# Reading a minibinder's interface with a bacterial TIR domain

The target is a Toll/interleukin-1 receptor (TIR) domain-containing protein from Bacteroidota, possibly just one domain of it: MPGKLKIFLSYSHEDEAMKVKLDRNLVGLRQGGKIDVWQDRMIMAGDVWDDEIKNAIATADIILLLISVDFNNSKYIWENELKVALERHANKTARVIPVILRTCDWTDMPYAKLQALPTGAKPISSFDDADVAYTDVARGIRAVVDYMLSQ

The starting design is a 72-residue minibinder: QNDEELRERLKDIAEIFVSFFLKHNPSFKTPEKLKKIKSLVDSVIDEFVKKGSAKGFLDVLFDKLEKFIKKQ

In silico complex, binder last:
């Protein structure tokens, strides 16, 4: 049934404030009826949401990876959520988009292979005006959503 | 999709995943161990190209990498 895409947000709890700002910038897409956003609100360190989290990642159309040093150091994300996201990307069953929140230790990571946001994979924290950064990310997500819905 | 397209995609996600693996296993960043890891990755890629699907690729790769660690 076309008309809405499911978006899953994978992020470290340390980045909750930046995730909230990103989510606010997606409100136009939600109010336009184009997306439903699934957020990982209840994951605690060491907890496993086997069935609910696995189903959300397995059925999402778009998976946003909110990249930071804390995301990259989360063994839970790496061992569980990232594996599924990357496999679905390789199978072309989901679109995986890294969103670079903060400059991180993984500067040599091949983010270009996943076509990261903001534009040029510039970290949101590196913008002089954070509103410009979040607007750029939201435009990038809208472009992907519009493309996927036109298929 | 042809086998070359899938092989390229498997290489891409393997590079990302191995980067995380080495971050959490830094003693394996030596040239000798990196060569062995590359050979192991290439072997798993070949297996999954024959399958025509990436499903389970990183689980198999992770299991083989962990076994490699335990033997060292």

The site is largely helical, with a hydrophobic patch formed by the target's Trp78, Leu82, Leu86 and their neighbors. Around it lie the target's polar Asn72, Asn73, Lys83, Glu87, Asn91, Lys92 and Lys113. The binder meets this surface with helix 1, helix 3 and the loop leading into helix 3.

All structures and binding effects here are model predictions, and experiments might tell a different story. Each mutant is built on, and compared with, the best design so far, called the working design.

## Helix 1 and the hydrophobic patch

What happens when Q1W is paired with F20I? The binder's Gln1 only grazes the target's Lys92, while Phe20 rests against the target's Asn72, Trp78, Leu82, Trp106 and Met109. Predicted affinity holds about level, and the working design stays. Trp1 settles against the target's Ala90, Asn91 and Lys92, while Ile20 keeps only Trp78 and Trp106. A gain at one position may offset a loss at the other.

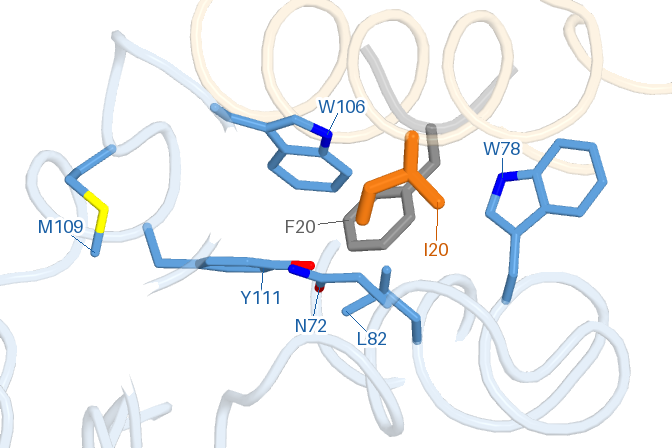
F20I, with the old side chain in gray, the new one in orange, and target residues including Trp78, Leu82 and Trp106 in blue. The close-ups each come from a single predicted structure, whose polar contacts are dashed; only those that persist from model to model count as bonds in the text.

How do I16V and K55F fare together? The binder's Ile16 nestles among the target's Leu86, Pro110 and Leu114, and its loop residue Lys55 brushes the target's Glu87 and Asn91. Predicted affinity falls sharply, and the model cannot place the binder reliably. The shorter valine may leave a gap, or phenylalanine may suit its polar surroundings poorly.

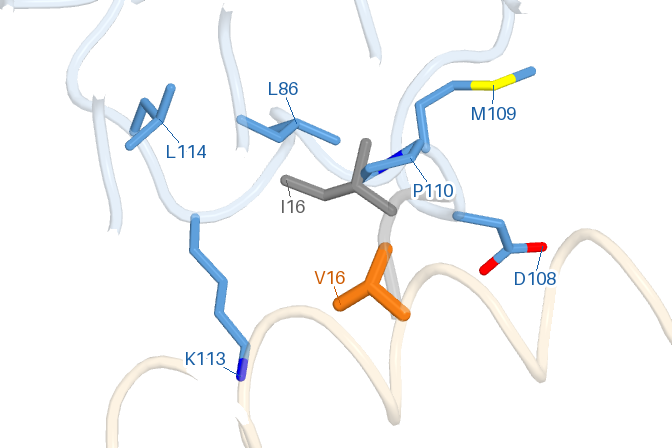
I16V near the target's Leu86, Pro110 and Leu114.

What about F21M with D59Y? The binder's Phe21 leans on the target's Trp78, and Asp59 in helix 3 forms a salt bridge with the target's Lys83, though it also lies near the like-charged Glu87. The result is a large fall in predicted affinity, with no dependable binding geometry. Losing either the aromatic contact or the charge pair could explain it.

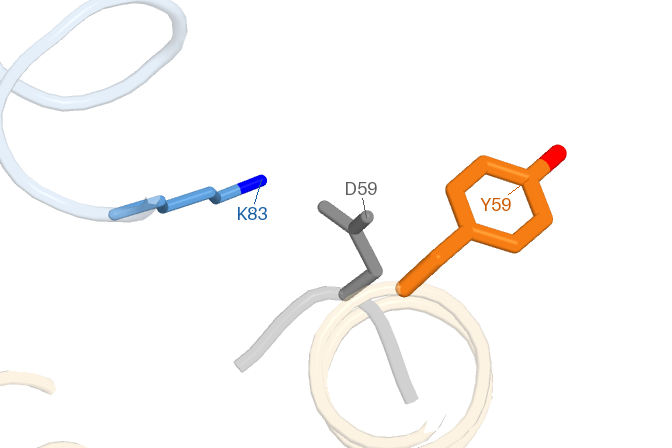
D59Y beside the target's Lys83.

What does I13E do? The binder's Ile13 lies against the target's Leu86 and Ala90. Predicted affinity falls steeply, and the binder's placement becomes uncertain. The likely reason is that a charged group pressed against nonpolar side chains gives up water without finding a partner.

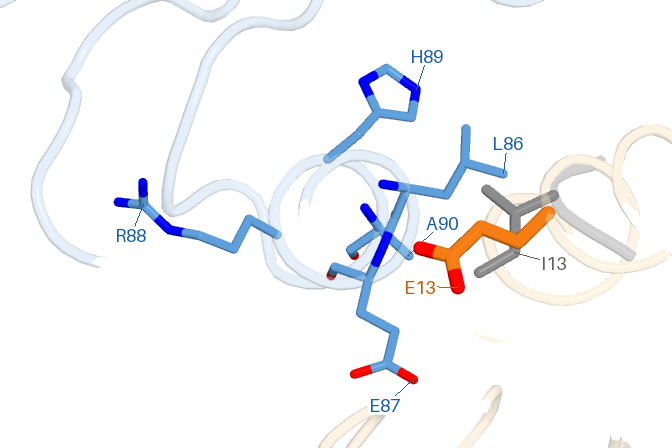
I13E, laid onto the earlier design's pose, near the target's Leu86, Glu87 and Ala90.

And F17Q combined with F20H? The binder's Phe17 touches the target's Trp78 and Lys83, next to Phe20's broad contact around Trp78 and Leu82. This mutant's predicted affinity falls a long way, and no trustworthy complex emerges. Both replacements are more polar and probably cover the patch less well, though their effects cannot be separated.

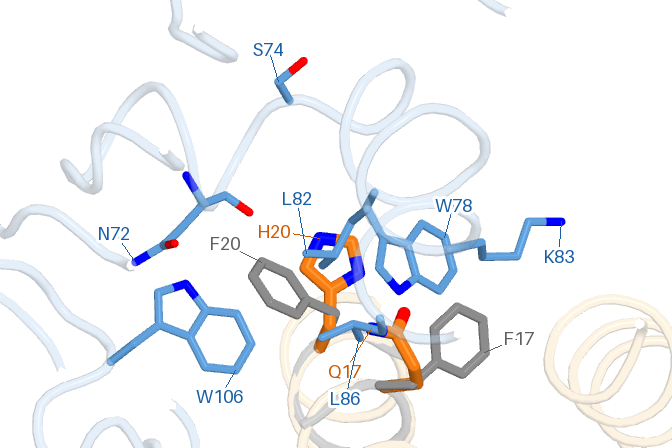
F20H and F17Q, laid onto the earlier design's pose, around the target's Trp78, Leu82 and Lys83.

## The polar rim and the loop before helix 3

How does the binder respond to E15N and S43D? Its Glu15 touches the target's Pro110 and forms a salt bridge with Lys113, whereas Ser43 in helix 2 has no lasting contact with the target. Predicted affinity falls, and the model is unsure where the binder sits. The missing charge at position 15 is a plausible cause, but this pair cannot establish it.

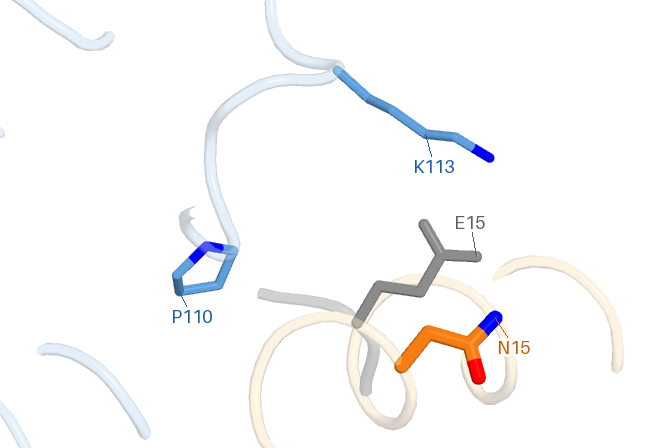
E15N near the target's Pro110 and Lys113.

What comes of K55D? The binder's Lys55 makes only glancing contact with the target's Glu87 and Asn91. Predicted affinity rises sharply, and this mutant becomes the working design. Asp55 forms a hydrogen bond with the target's Asn91, and far along the interface the binder's His24 gains one to the backbone of the target's Asn72. The short, hydrogen-bond-accepting side chain seems to anchor the loop better than a flexible lysine, even with Glu87 nearby.

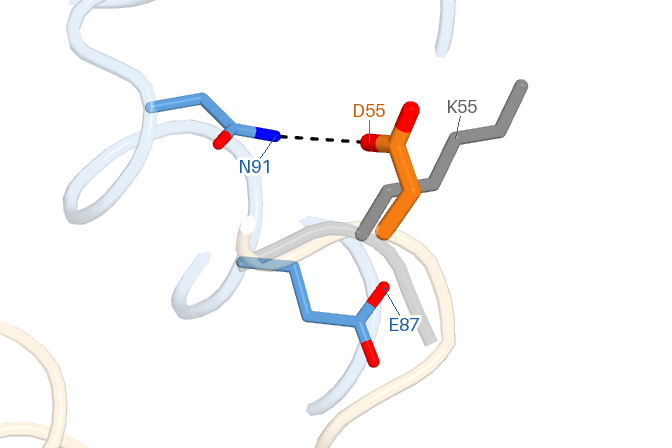
K55D beside the target's Glu87 and Asn91.

What does E15N do alone, with Asp55 in place? The binder's Glu15 still meets the target's Pro110 and pairs with Lys113. Here predicted affinity falls. Asn15 has no salt bridge and scarcely reaches Pro110, and new contacts from the binder's Ile13 to the target's Glu87 and from Ser19 to Pro110 do not compensate. Glutamate's length and charge probably both help.

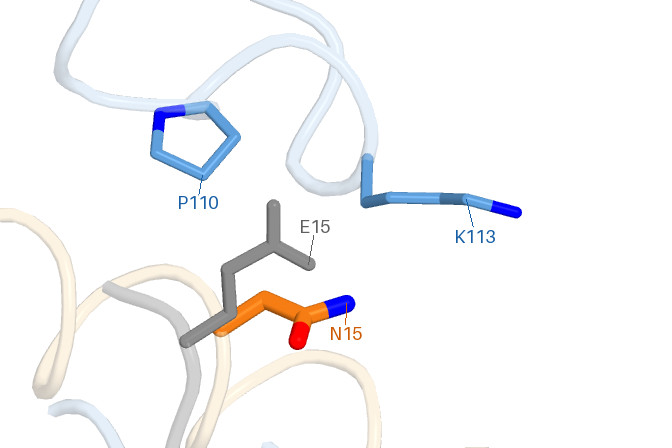
E15N with the target's Pro110 and Lys113.

How does A54L play out? The binder's Ala54 sits against the target's Glu87, and a backbone hydrogen bond links it to Asn91. A steep fall in predicted affinity follows, with no clear docking position. The loop approaches the target so closely that leucine may simply not fit.

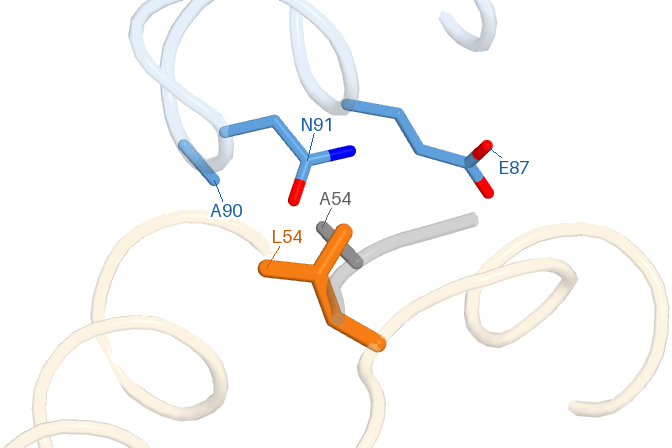
A54L among the target's Glu87, Ala90 and Asn91.

## Contacts around Trp78, Leu86 and Ala90

Where do F20Y and D55V lead? In the working design, Phe20 contacts the target's Phe71, Asn72, Trp78, Leu82, Met109 and Tyr111, and Asp55 hydrogen-bonds to Asn91. Predicted affinity falls heavily. Tyr20 touches only the target's Trp78 and Trp106, and Val55 merely skims Glu87 and Asn91. The binder's Arg9 gains a hydrogen bond to the target's His89, but Ile13 loses Ala90, Phe21 loses Trp78, and His24 loses its bond to Asn72. A poorly accommodated hydroxyl, a loosened loop, or both may have shifted the binder.

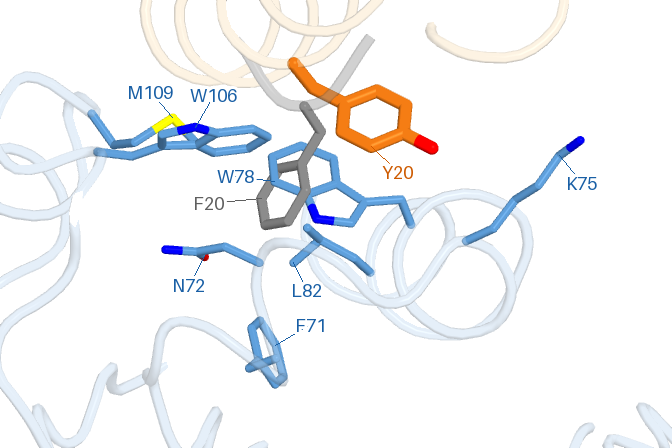
F20Y among the target's Phe71, Asn72, Trp78, Leu82, Trp106 and Met109.

What is the effect of R9S? The binder's Arg9 hydrogen-bonds to the backbone of the target's Ala90 and lies against Ala90 and Lys92, which brings two positive charges close. Predicted affinity falls by a wide margin. Ser9 retains only the Ala90 contact, and at the other end of helix 1, the binder's Lys23 and His24 lose their hydrogen bonds to the target's Asn73 and Asn72. In this design, those losses apparently outweigh any relief from repulsion.

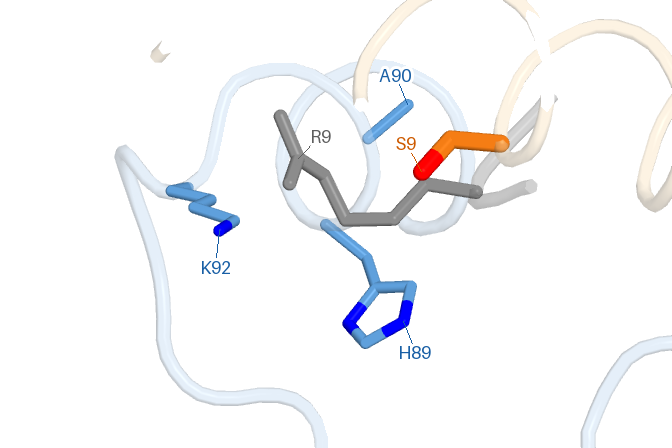
R9S near the target's His89, Ala90 and Lys92.

What follows from L58V? The binder's Leu58, early in helix 3, fits against the target's Lys83, Leu86 and Glu87, with a backbone hydrogen bond to Glu87. There is a large fall in predicted affinity, and the model finds no convincing arrangement. Valine is shorter and less comfortable in a helix, so it may fail to reach Leu86 or may disturb the backbone.

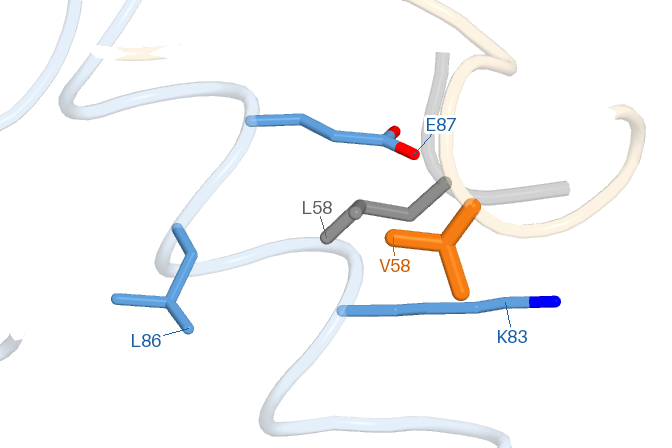
L58V facing the target's Lys83, Leu86 and Glu87.

## The flanks of the site

What happens when R9S comes with K23A? The binder's Arg9 contacts the target's Ala90 and Lys92 as before, while Lys23 touches the target's Asn72 and hydrogen-bonds to Asn73. Predicted affinity rises, and both mutations join the working design. Ser9 again touches just Ala90, and Ala23 makes no steady contact. The binder's Glu5 also loses its salt bridge to the target's Lys92, and Asp55 now sits near the like-charged Glu87. The contacts do not explain the gain. Since R9S alone lowers predicted affinity, K23A makes the difference when Ser9 is present, but it is never tested by itself.

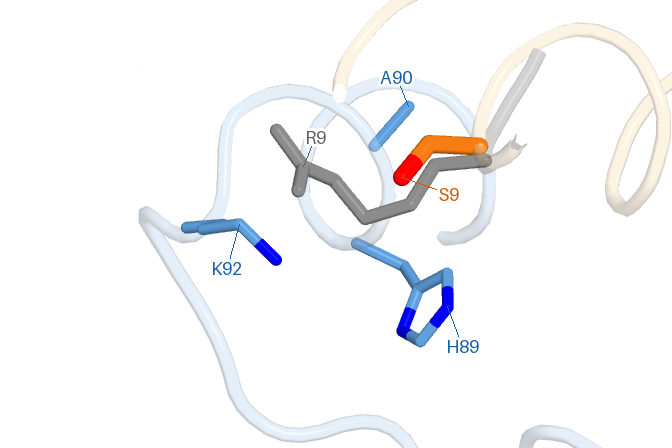
R9S with the target's His89, Ala90 and Lys92.

What does E15R bring? In the current working design, Glu15 rests on the target's Pro110, without its earlier salt bridge. Predicted affinity falls. Arg15 loses the Pro110 contact and sits near the target's Lys113, where like charges probably repel.

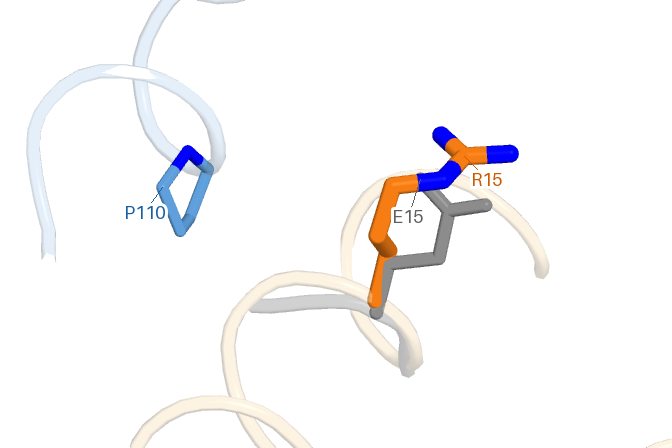
E15R next to the target's Pro110.

How about K29R? The binder's Lys29 lies in a loop and has no persistent contact with the target. Predicted affinity is essentially unchanged, so the working design keeps its lysine. Arg29 makes no regular contact either, as might be expected for a conservative swap outside the interface.

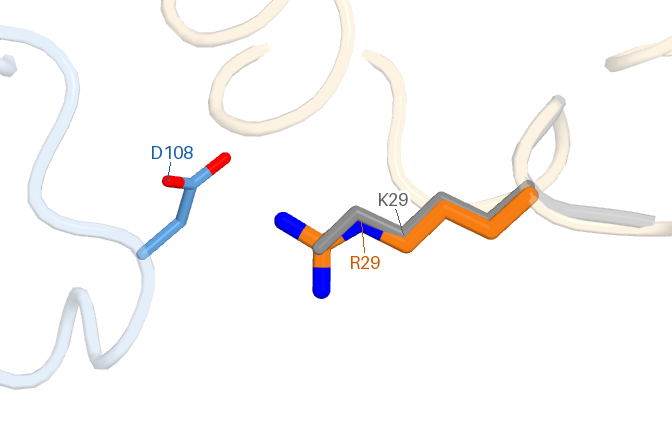
K29R and the target's Asp108.

What do H24R and L58I do together? The binder's His24 lies against the target's Asn73 and Trp78, and Leu58 against Lys83, Leu86 and Glu87. The pair makes predicted affinity fall. Arg24 keeps histidine's contacts and adds a hydrogen bond to the backbone of Asn73, while Ile58 keeps the backbone bond to Glu87 but loses Leu86. The binder's Phe17 and Phe62 also lose the target's Lys83 and Glu79, respectively, although Asp59 is no longer close to Glu87. Looser packing at position 58 would fit the valine result, but Arg24 may contribute too.

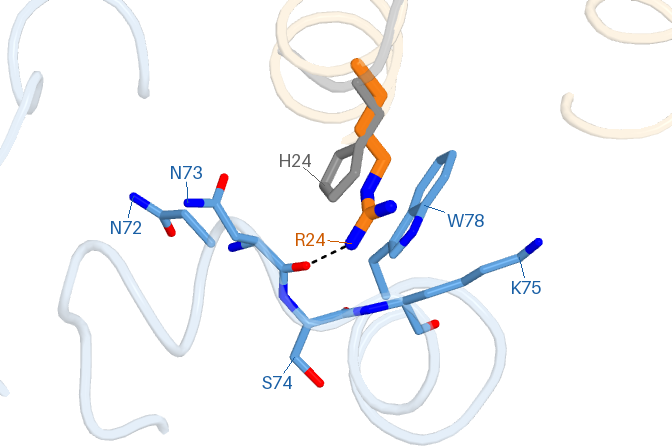
H24R near the target's Asn72, Asn73 and Trp78.

And if H24R is paired with I13A? The binder's Ile13 spans the target's Leu86 and Ala90, and His24 touches Asn73 and Trp78. Predicted affinity falls sharply. Ala13 reaches only Leu86, while Arg24 contacts Trp78 and again bonds to the Asn73 backbone. The binder's Phe62 trades the target's Glu79 for Lys83, and Asp55 moves away from Glu87. Alanine probably underfills the space, though this pair does not isolate its effect.

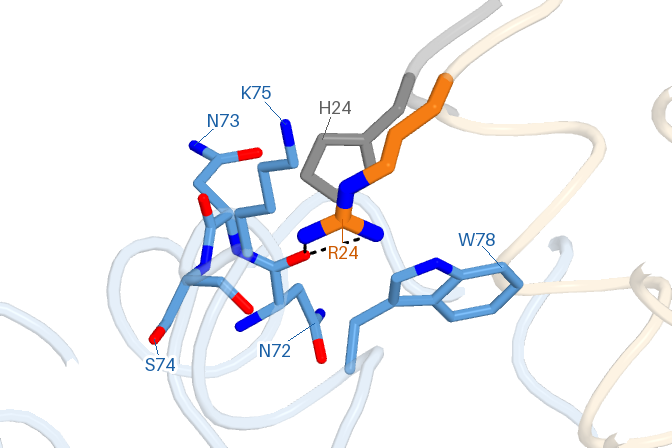
H24R beside the target's Asn73, Ser74 and Trp78.

## What this target wants

The best design overall carries R9S, K23A and K55D, with a confidently modelled interface and a predicted affinity far above that of the start: QNDEELRESLKDIAEIFVSFFLAHNPSFKTPEKLKKIKSLVDSVIDEFVKKGSADGFLDVLFDKLEKFIKKQ

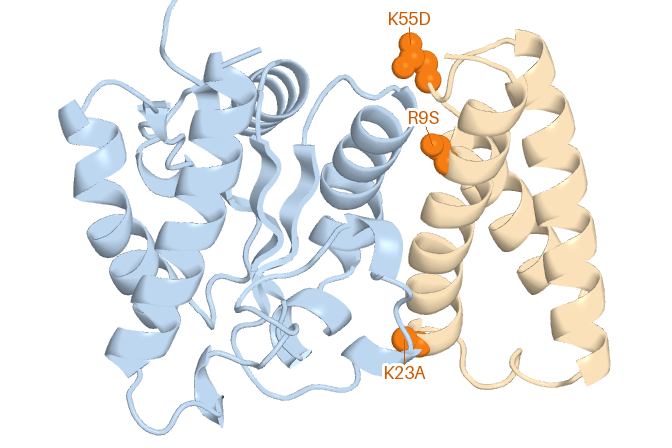
The whole final complex, with the target in pale blue, the binder in pale orange, and the side chains that differ from the start as orange spheres.

The predictions favor a well-filled hydrophobic center. The binder's Ile13, Ile16 and Leu58 gather around the target's Leu86, while Phe17, Phe20, Phe21 and Phe62 surround Trp78. The clearest evidence is for keeping position 13 uncharged and position 58 a leucine. Support for Ile16 and the aromatics is less direct, because they change only in paired mutants or, for Phe62, not at all.

In the loop, the predictions favor a small residue at 54 and aspartate at 55 to hydrogen-bond with the target's Asn91, while the backbone at 56 to 58 holds Glu87. On the rim, they favor glutamate at 15 near the target's Pro110 and Lys113, and the final design keeps Asp59 paired with Lys83. Serine at 9 is favored only together with alanine at 23.

The changes to avoid, by these predictions, are a charge at 13, a shorter side chain at 58, bulk at 54, and asparagine or arginine at 15. An added hydrogen bond, like that of Arg24, is no guarantee of higher predicted affinity when packing is lost elsewhere.